Designing an antibody Fv against an EthD family reductase

This site on an EthD family reductase from Actinomycetes poses a mixed chemical problem. A helix places an arginine and a glutamate side by side among leucines, while the adjoining loop offers mostly nonpolar side chains and backbone. A binder has to cover greasy surface without leaving charged groups stripped of water and short of partners.

The target sequence is: MSKHVLLVFTDPQPGREEEFNAWYDEVHLPDVLGVPGYTAAQRFVARTGLHDEVPEHRYVAVYEIDEEDLPTALSNLREGLARAELSGAMAPALVTYGYTAVADRMTAAEARSVRERNR

The starting Fv is: VH: EVQLVQSGAEVKKPGASVKVSCKASGYLFLFFSIHWVRQAPGQGLEWIGGIFPGYGKTYYRRKFQGRVTMTADTSTSTVYMELSSLRSEDTAVYYCARNKYWLFGDDNLLGYWGQGTLVTVSS VL: DVQVTQSPSSLSASVGDRVTITCRSSQSLLMENGFTYLSWYLHKPGKAPQLLIYDASKLESGVPDRFSGSGSGTDFTLTISSLQPEDFATYYCLQSLERPLTFGQGTKVEIK

Predicted complex (target, then binder):
Amino acid sequence: MSKHVLLVFTDPQPGREEEFNAWYDEVHLPDVLGVPGYTAAQRFVARTGLHDEVPEHRYVAVYEIDEEDLPTALSNLREGLARAELSGAMAPALVTYGYTAVADRMTAAEARSVRERNR
Amino acid sequence: EVQLVQSGAEVKKPGASVKVSCKASGYLFLFFSIHWVRQAPGQGLEWIGGIFPGYGKTYYRRKFQGRVTMTADTSTSTVYMELSSLRSEDTAVYYCARNKYWLFGDDNLLGYWGQGTLVTVSS
Amino acid sequence: DVQVTQSPSSLSASVGDRVTITCRSSQSLLMENGFTYLSWYLHKPGKAPQLLIYDASKLESGVPDRFSGSGSGTDFTLTISSLQPEDFATYYCLQSLERPLTFGQGTKVEIK
């Protein structure tokens, strides 16, 4: 009963970005969300950051995880995707990072209440 | 179905080179690594090295460094292992093996194996 | 380099016997991600090696449940609960934590 995220950084093969995105959105994301503990996901395309940083990968998928611990979620994913459909439109060199929440999610409304108490 | 089909047996003289092929099918070639393992008569299994076609990387056990070259041909989904300066102790059955999982850093777990290729080095 | 040492190097057993093979690693094979980079293989002359156990204790698909693996960090055990005629073979542990990959020296299980 802990919250985690898995960040998965990927690139399309040159000239196959449309095919890559179609497979990712229509096949891959649903397959991952069928794995125990994976509750939601959203994909993002790279943009420049505050200091004009350019990410090394063009896309990131952010998976929300509700599971006892991250090792359990990773084991579930490994087994759940063992026979999953892959796309040759994805470059095979990918990077993943897992994080565990250190606190509850805070909304703008909740933050306003906090700021008012600190006055 | 994952299959790894290796080239046929070879007989070589000391000092020659041998090039063994491993043709892969049933999976996306660039997502997995291929490793080479040998067994000399009366000996155990010995890892020689591995190649990651999608990453363009190779790794060799130190004792084979300088004598072994692994290459991949993505158009035919085939990996090659070439061993040069052959000696009688290089007589062995050579196996190629693919890692089990494409995801995660356990790309060294040898899940699928070729049938083996006997290389005999004799004068 | 990580070294793994098997014991015994050979044993004789009868069909139905319980067989235990040990593998000891020179360093821990358990990583923070929860995976343990130790696997067990069966090898018969003229055939390719066959994966039996991975992640120290997980049974490969299609392998009979008379095979089991256990261990923590550096000390690992392969157990065959009731030996069958097809189980007479040489068994290897493999560490896959880091390169070079290293096999144990093998344990030959022979018919008594």

All structures and outcomes here are computed rather than measured, with each effect coming from a comparison of predicted interfaces. Binder residues are marked HC (heavy chain) or LC (light chain), and unmarked residues belong to the target. Numbering runs sequentially along each chain.

The first mutant is HC L30T + HC Y55R. In CDR-H1, HC L30 only grazes Q13 and P92, while HC Y55 in CDR-H2 rests against A93. The pair ranks better than the start and is kept. Both new side chains merely brush P92, so the contacts do not explain the gain, and this comparison cannot assign it to either substitution.

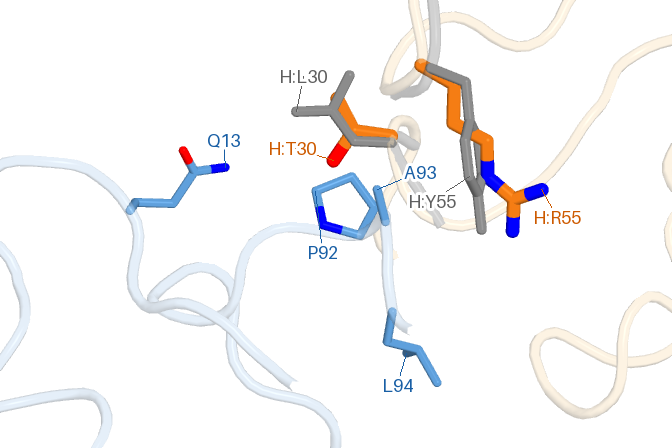
HC L30T + HC Y55R near Q13, P92, A93 and L94, with old side chains gray, new ones orange and target residues blue. Only one of the repeated predictions is pictured each time, with dashes for its possible hydrogen bonds; the discussion ignores those that don't recur across predictions.

Next, HC Y101F removes the hydroxyl from a CDR-H3 tyrosine that lies against R78 and A82 and hydrogen bonds to E79. This is predicted to boost binding and is carried forward. The phenylalanine covers all three helix residues, and LC K58 gains a salt bridge to E79. Losing the hydroxyl may leave the glutamate freer to pair with that lysine.

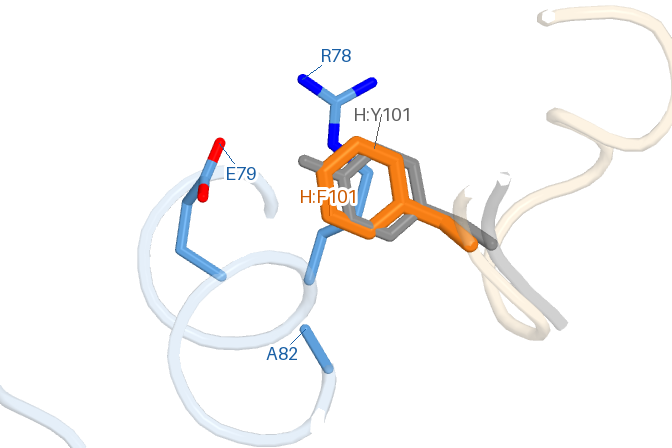
HC Y101F beside R78, E79 and A82.

HC G54L + LC D55W enlarges a CDR-H2 glycine at the edge of P92 and replaces the CDR-L2 aspartate that forms a salt bridge with R78. It ranks far worse than the best design so far and is dropped. The complex cannot be modelled reliably, and either the lost charge pair or the added bulk could be responsible.

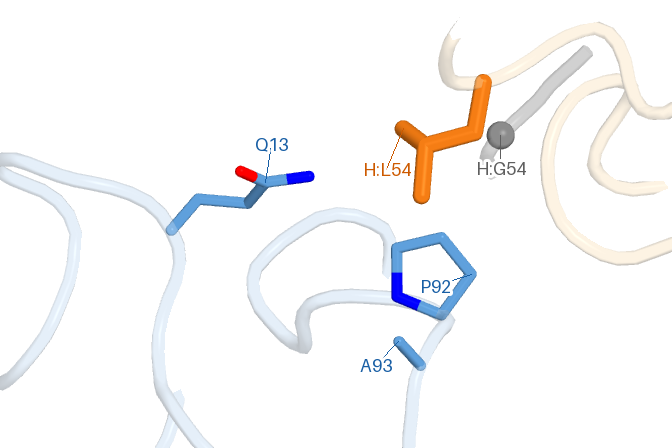
HC G54L overlaid on the earlier pose, near Q13, P92 and A93.

HC T30L restores the original leucine where threonine lightly touches P92. The ranking is essentially unchanged, so threonine stays. Leucine sits more fully against the proline to no apparent benefit, which suggests that HC Y55R supplies the gain in the first mutant.

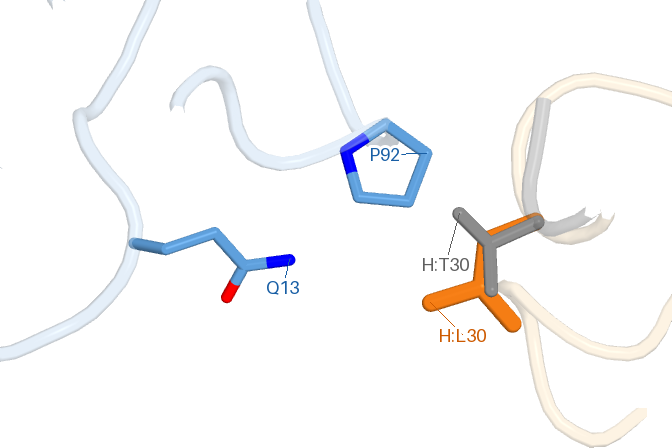
HC T30L with Q13 and P92.

In CDR-H3, HC L103E puts an acid in place of a leucine that leans on L77. The calculation disfavors it, and leucine is retained. The glutamate makes only glancing contact with V8, L81, L94 and T96. Meanwhile HC F101 comes off E79 and A82, and HC W102 loses its hydrogen bond to the L81 backbone. A charge probably fits poorly in these largely nonpolar surroundings and unsettles its neighbors.

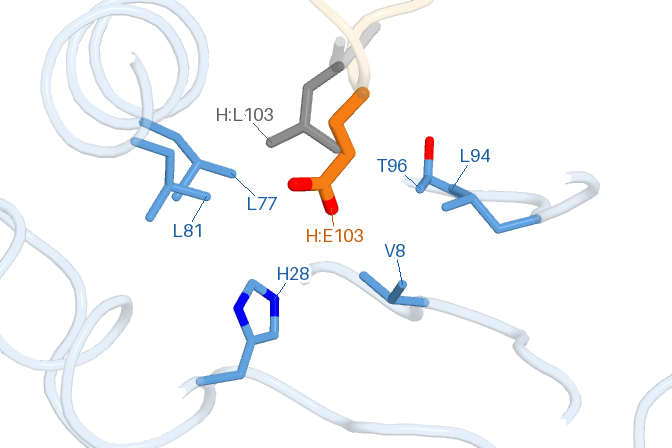
HC L103E among V8, L77, L81, L94 and T96.

HC W102I + HC L103D changes the same leucine along with the adjacent tryptophan, which contacts H28, L81, L86, M90 and L94 and donates that hydrogen bond. The mutant is predicted to destabilize the complex greatly and is discarded. No dependable pose emerges. Isoleucine lacks the indole's breadth and NH group, and aspartate brings charge toward L77, so both may contribute.

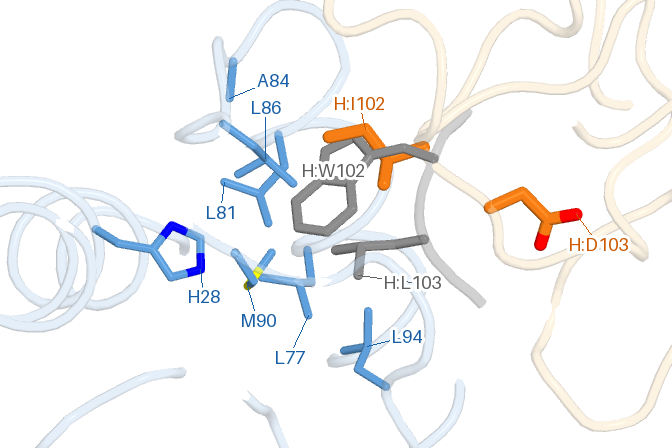
HC W102I + HC L103D with H28, L77, L81, L86, M90 and L94.

With HC F101D + HC L103R, opposite charges replace the ring over R78, E79 and A82 and the leucine on L77. The result is computed to be highly unfavorable, and neither is kept. The binder's placement is too uncertain to read contacts from, though the loss of two hydrophobic side chains is a plausible cause.

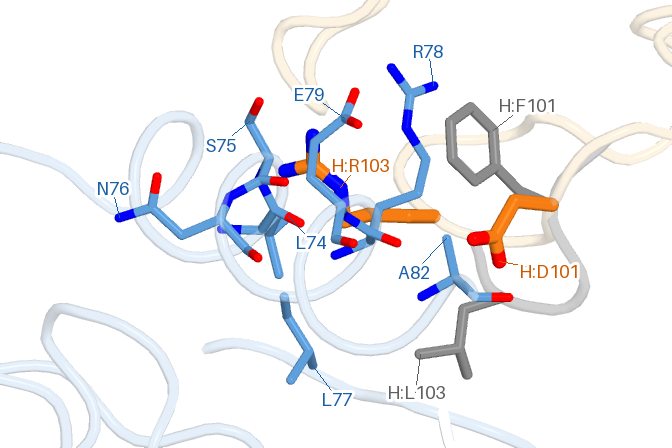
HC F101D + HC L103R overlaid on the earlier pose, beside L77, R78, E79 and A82.

HC S33A + HC F101H alters a CDR-H1 serine with no consistent target contact, plus the same ring on R78, E79 and A82. This mutant ranks worse and is set aside. Histidine keeps A82 and hydrogen bonds to the L81 backbone, while HC W102 loses its own bond there and HC F104 leaves R78. New contacts elsewhere, including HC L28 on G88, evidently do not compensate. Histidine may compete with the tryptophan, but an effect of the alanine cannot be excluded.

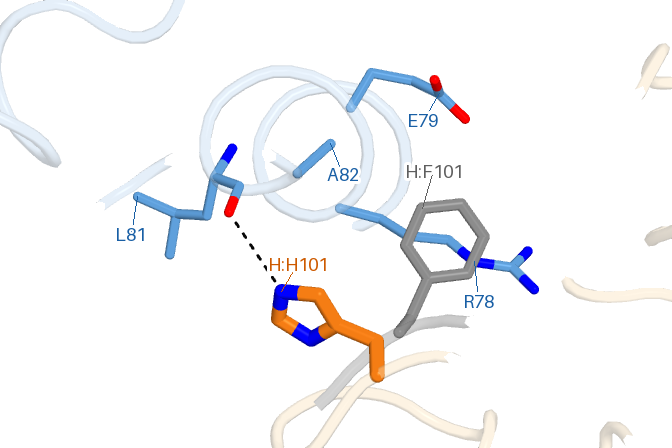
HC F101H with R78, E79, L81 and A82.

On the light chain, LC F35L + LC Y54M replaces two aromatics. The CDR-L1 phenylalanine spans L74, S75 and R78, and the framework tyrosine both touches and hydrogen bonds to E79. The pair is predicted to diminish binding sharply, so both rings stay. Leucine reaches only R78, methionine finds no lasting partner, and HC F101 and HC W102 lose contacts too. Reduced coverage of the helix is the likely cost, with each substitution's share unknown.

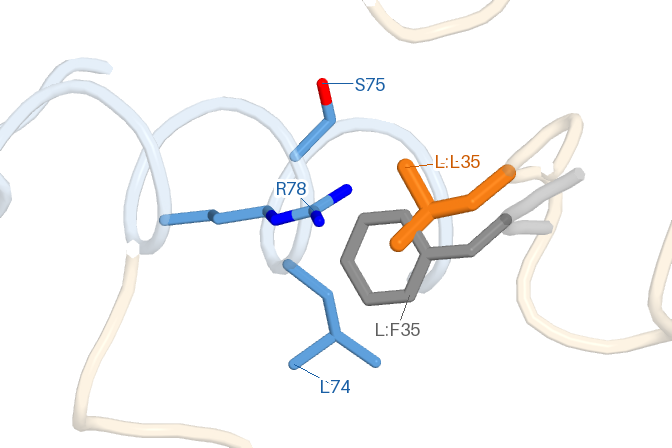
LC F35L next to L74, S75 and R78.

HC F101V exchanges the ring on R78, E79 and A82 for a small branched hydrophobe. It is strongly disfavored by the calculation and is not adopted. Valine holds only R78, and both the LC D55 salt bridge and the HC W102 hydrogen bond disappear. Hydrophobicity alone seems insufficient here, as the ring's reach probably helps seat the surrounding residues.

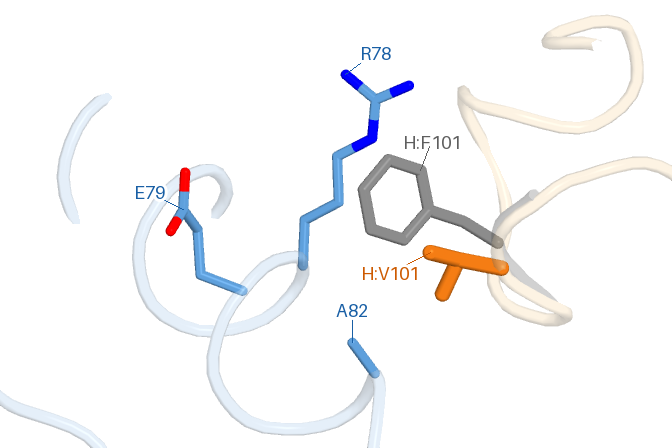
HC F101V against R78, E79 and A82.

HC N108G removes a CDR-H3 side chain that has no persistent contact with the target. It is predicted to stabilize the complex and joins the best design so far. Glycine makes no steady contact either, but HC L103 now reaches R78. The effect is presumably indirect, with glycine's backbone freedom letting the loop settle against the helix.

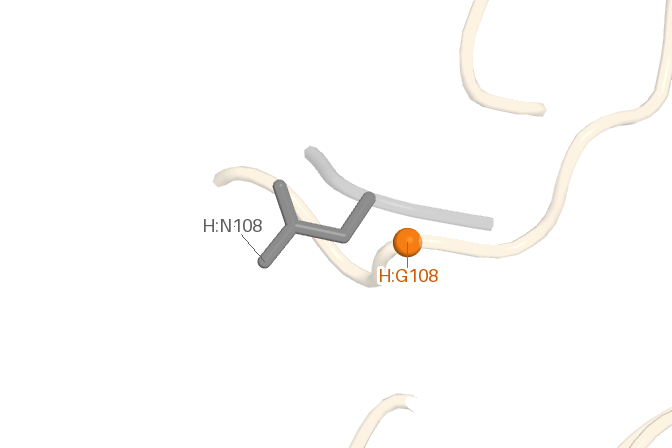
HC N108G, with no target residue close enough to be drawn.

LC D55S neutralizes the aspartate that pairs with R78 but also sits near the like charge of E79. It ranks far worse, and aspartate remains. Serine hydrogen bonds to R78, yet HC L103 slips off R78, HC F104 leaves L74, and LC K58 loses its hydrogen bond to S75. The salt bridge appears to be worth much more than any relief from repulsion.

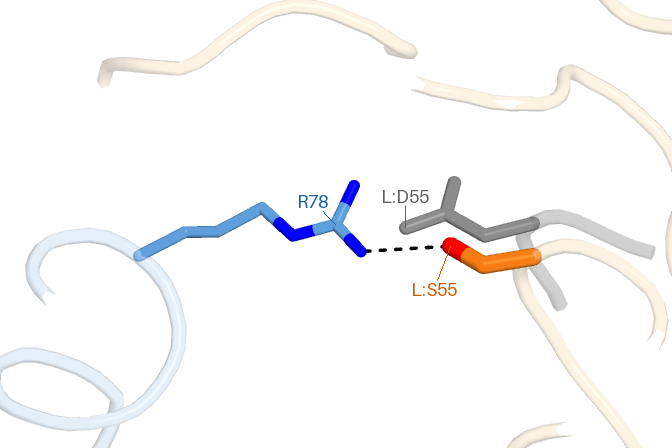
LC D55S with R78.

LC D55R reverses the charge of that aspartate beside R78 and E79. This is computed to be very unfavorable and is also dropped. There is no trustworthy pose to inspect. Although arginine could in principle pair with E79, it probably turns the attraction to R78 into repulsion.

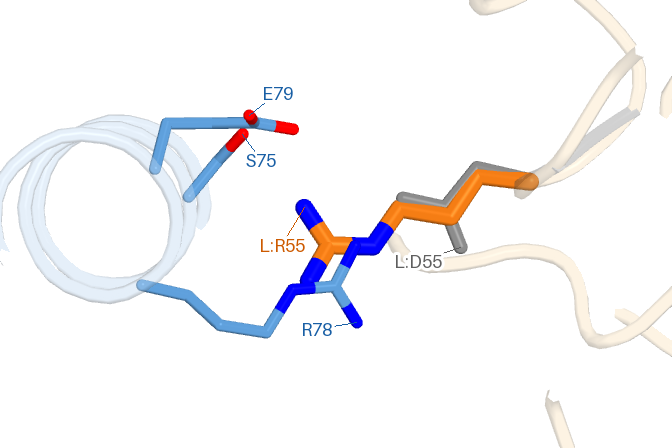
LC D55R overlaid on the earlier pose, near S75, R78 and E79.

HC F31I + LC F35H changes a phenylalanine on each side of the site, the first lying on L86, M90 and P92 and the second on L74, S75 and R78. The calculation strongly disfavors the mutant, so both are retained. It yields no reliable docked arrangement, perhaps because packing on the loop and the helix is disturbed at once.

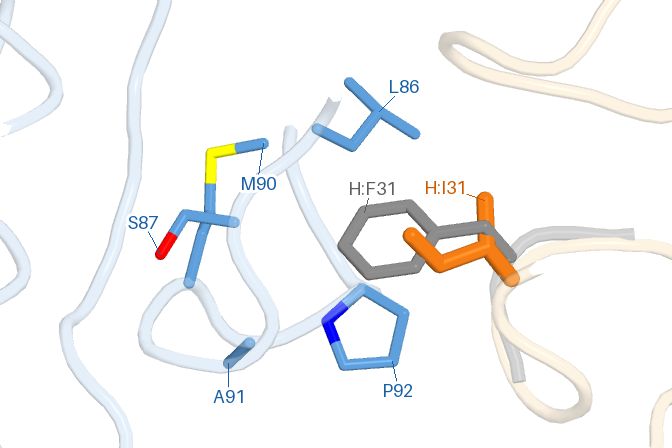
HC F31I by L86, M90 and P92.

LC G34L + LC D55Y replaces a CDR-L1 glycine that skims P71 and the aspartate paired with R78. It ranks far below the best design so far and is left behind. Leucine settles on P71, and R78 hydrogen bonds to the tyrosine and to the backbones of HC L103 and HC F104, while losing its contact with LC F35. As with serine, neutral bonds seem a poor replacement for the charge pair, although the leucine may carry its own cost.

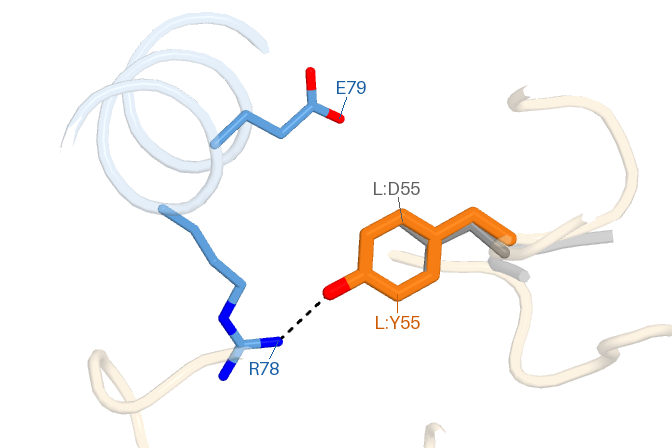
LC D55Y alongside R78 and E79.

HC F31Q puts an amide in place of the CDR-H1 ring on L86, M90 and P92. It is predicted to diminish binding and is not kept. Glutamine retains P92 and hydrogen bonds to the M90 backbone, and HC F32 picks up L86. However, HC W102 loses its bond to L81, and HC L103 and HC F104 each lose some helix packing. The new polar bond apparently cannot replace a broad nonpolar face.

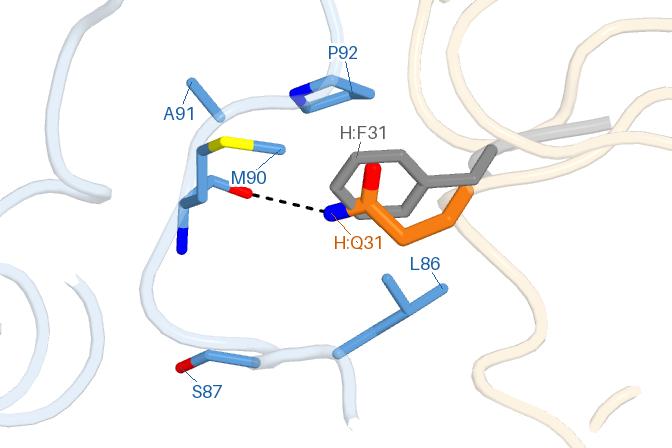
HC F31Q near L86, M90 and P92.

The best design overall carries HC L30T + HC Y55R + HC Y101F + HC N108G. It ranks far better than the start, and its interface is predicted with confidence.

Its sequence is: VH: EVQLVQSGAEVKKPGASVKVSCKASGYLFTFFSIHWVRQAPGQGLEWIGGIFPGRGKTYYRRKFQGRVTMTADTSTSTVYMELSSLRSEDTAVYYCARNKFWLFGDDGLLGYWGQGTLVTVSS VL: DVQVTQSPSSLSASVGDRVTITCRSSQSLLMENGFTYLSWYLHKPGKAPQLLIYDASKLESGVPDRFSGSGSGTDFTLTISSLQPEDFATYYCLQSLERPLTFGQGTKVEIK

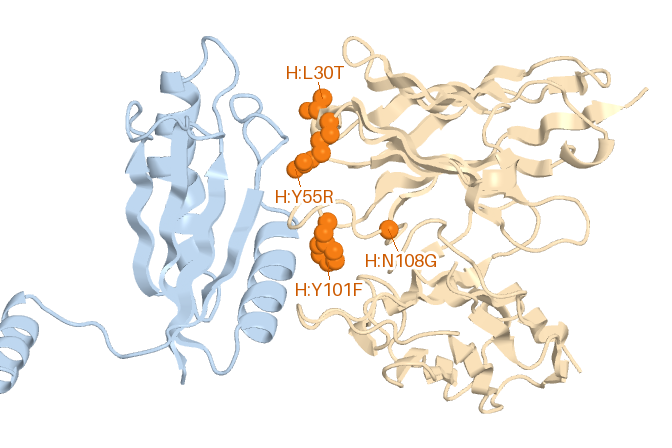
The whole final complex, with the target pale blue, the binder pale orange and side chains that differ from the start as orange spheres.

For this target, the predictions favor a hydrophobic CDR-H3 supported by polar light chain contacts. In the final model, HC F101 lays a ring over R78, E79 and A82, while HC W102 sits among H28, L81, L86 and L94 and bonds to the L81 backbone. HC L103 covers L77 and R78, and HC F104 covers L74, R78 and T96. Aromatics at HC F31 and LC F35 flank them, although the latter, like HC W102, is only ever changed alongside another residue.

The helix charges are best matched by an acid at LC D55 for R78, with LC K58 and LC Y54 meeting E79. Glycine is favored at HC 108, and probably arginine at HC 55, which ends up against A93 and bonded to the L94 backbone. HC 30 accepts threonine or leucine. The calculations argue against putting charge into the hydrophobic stretch of CDR-H3, making the contacting rings smaller or more polar, and trading the R78 salt bridge for neutral hydrogen bonds.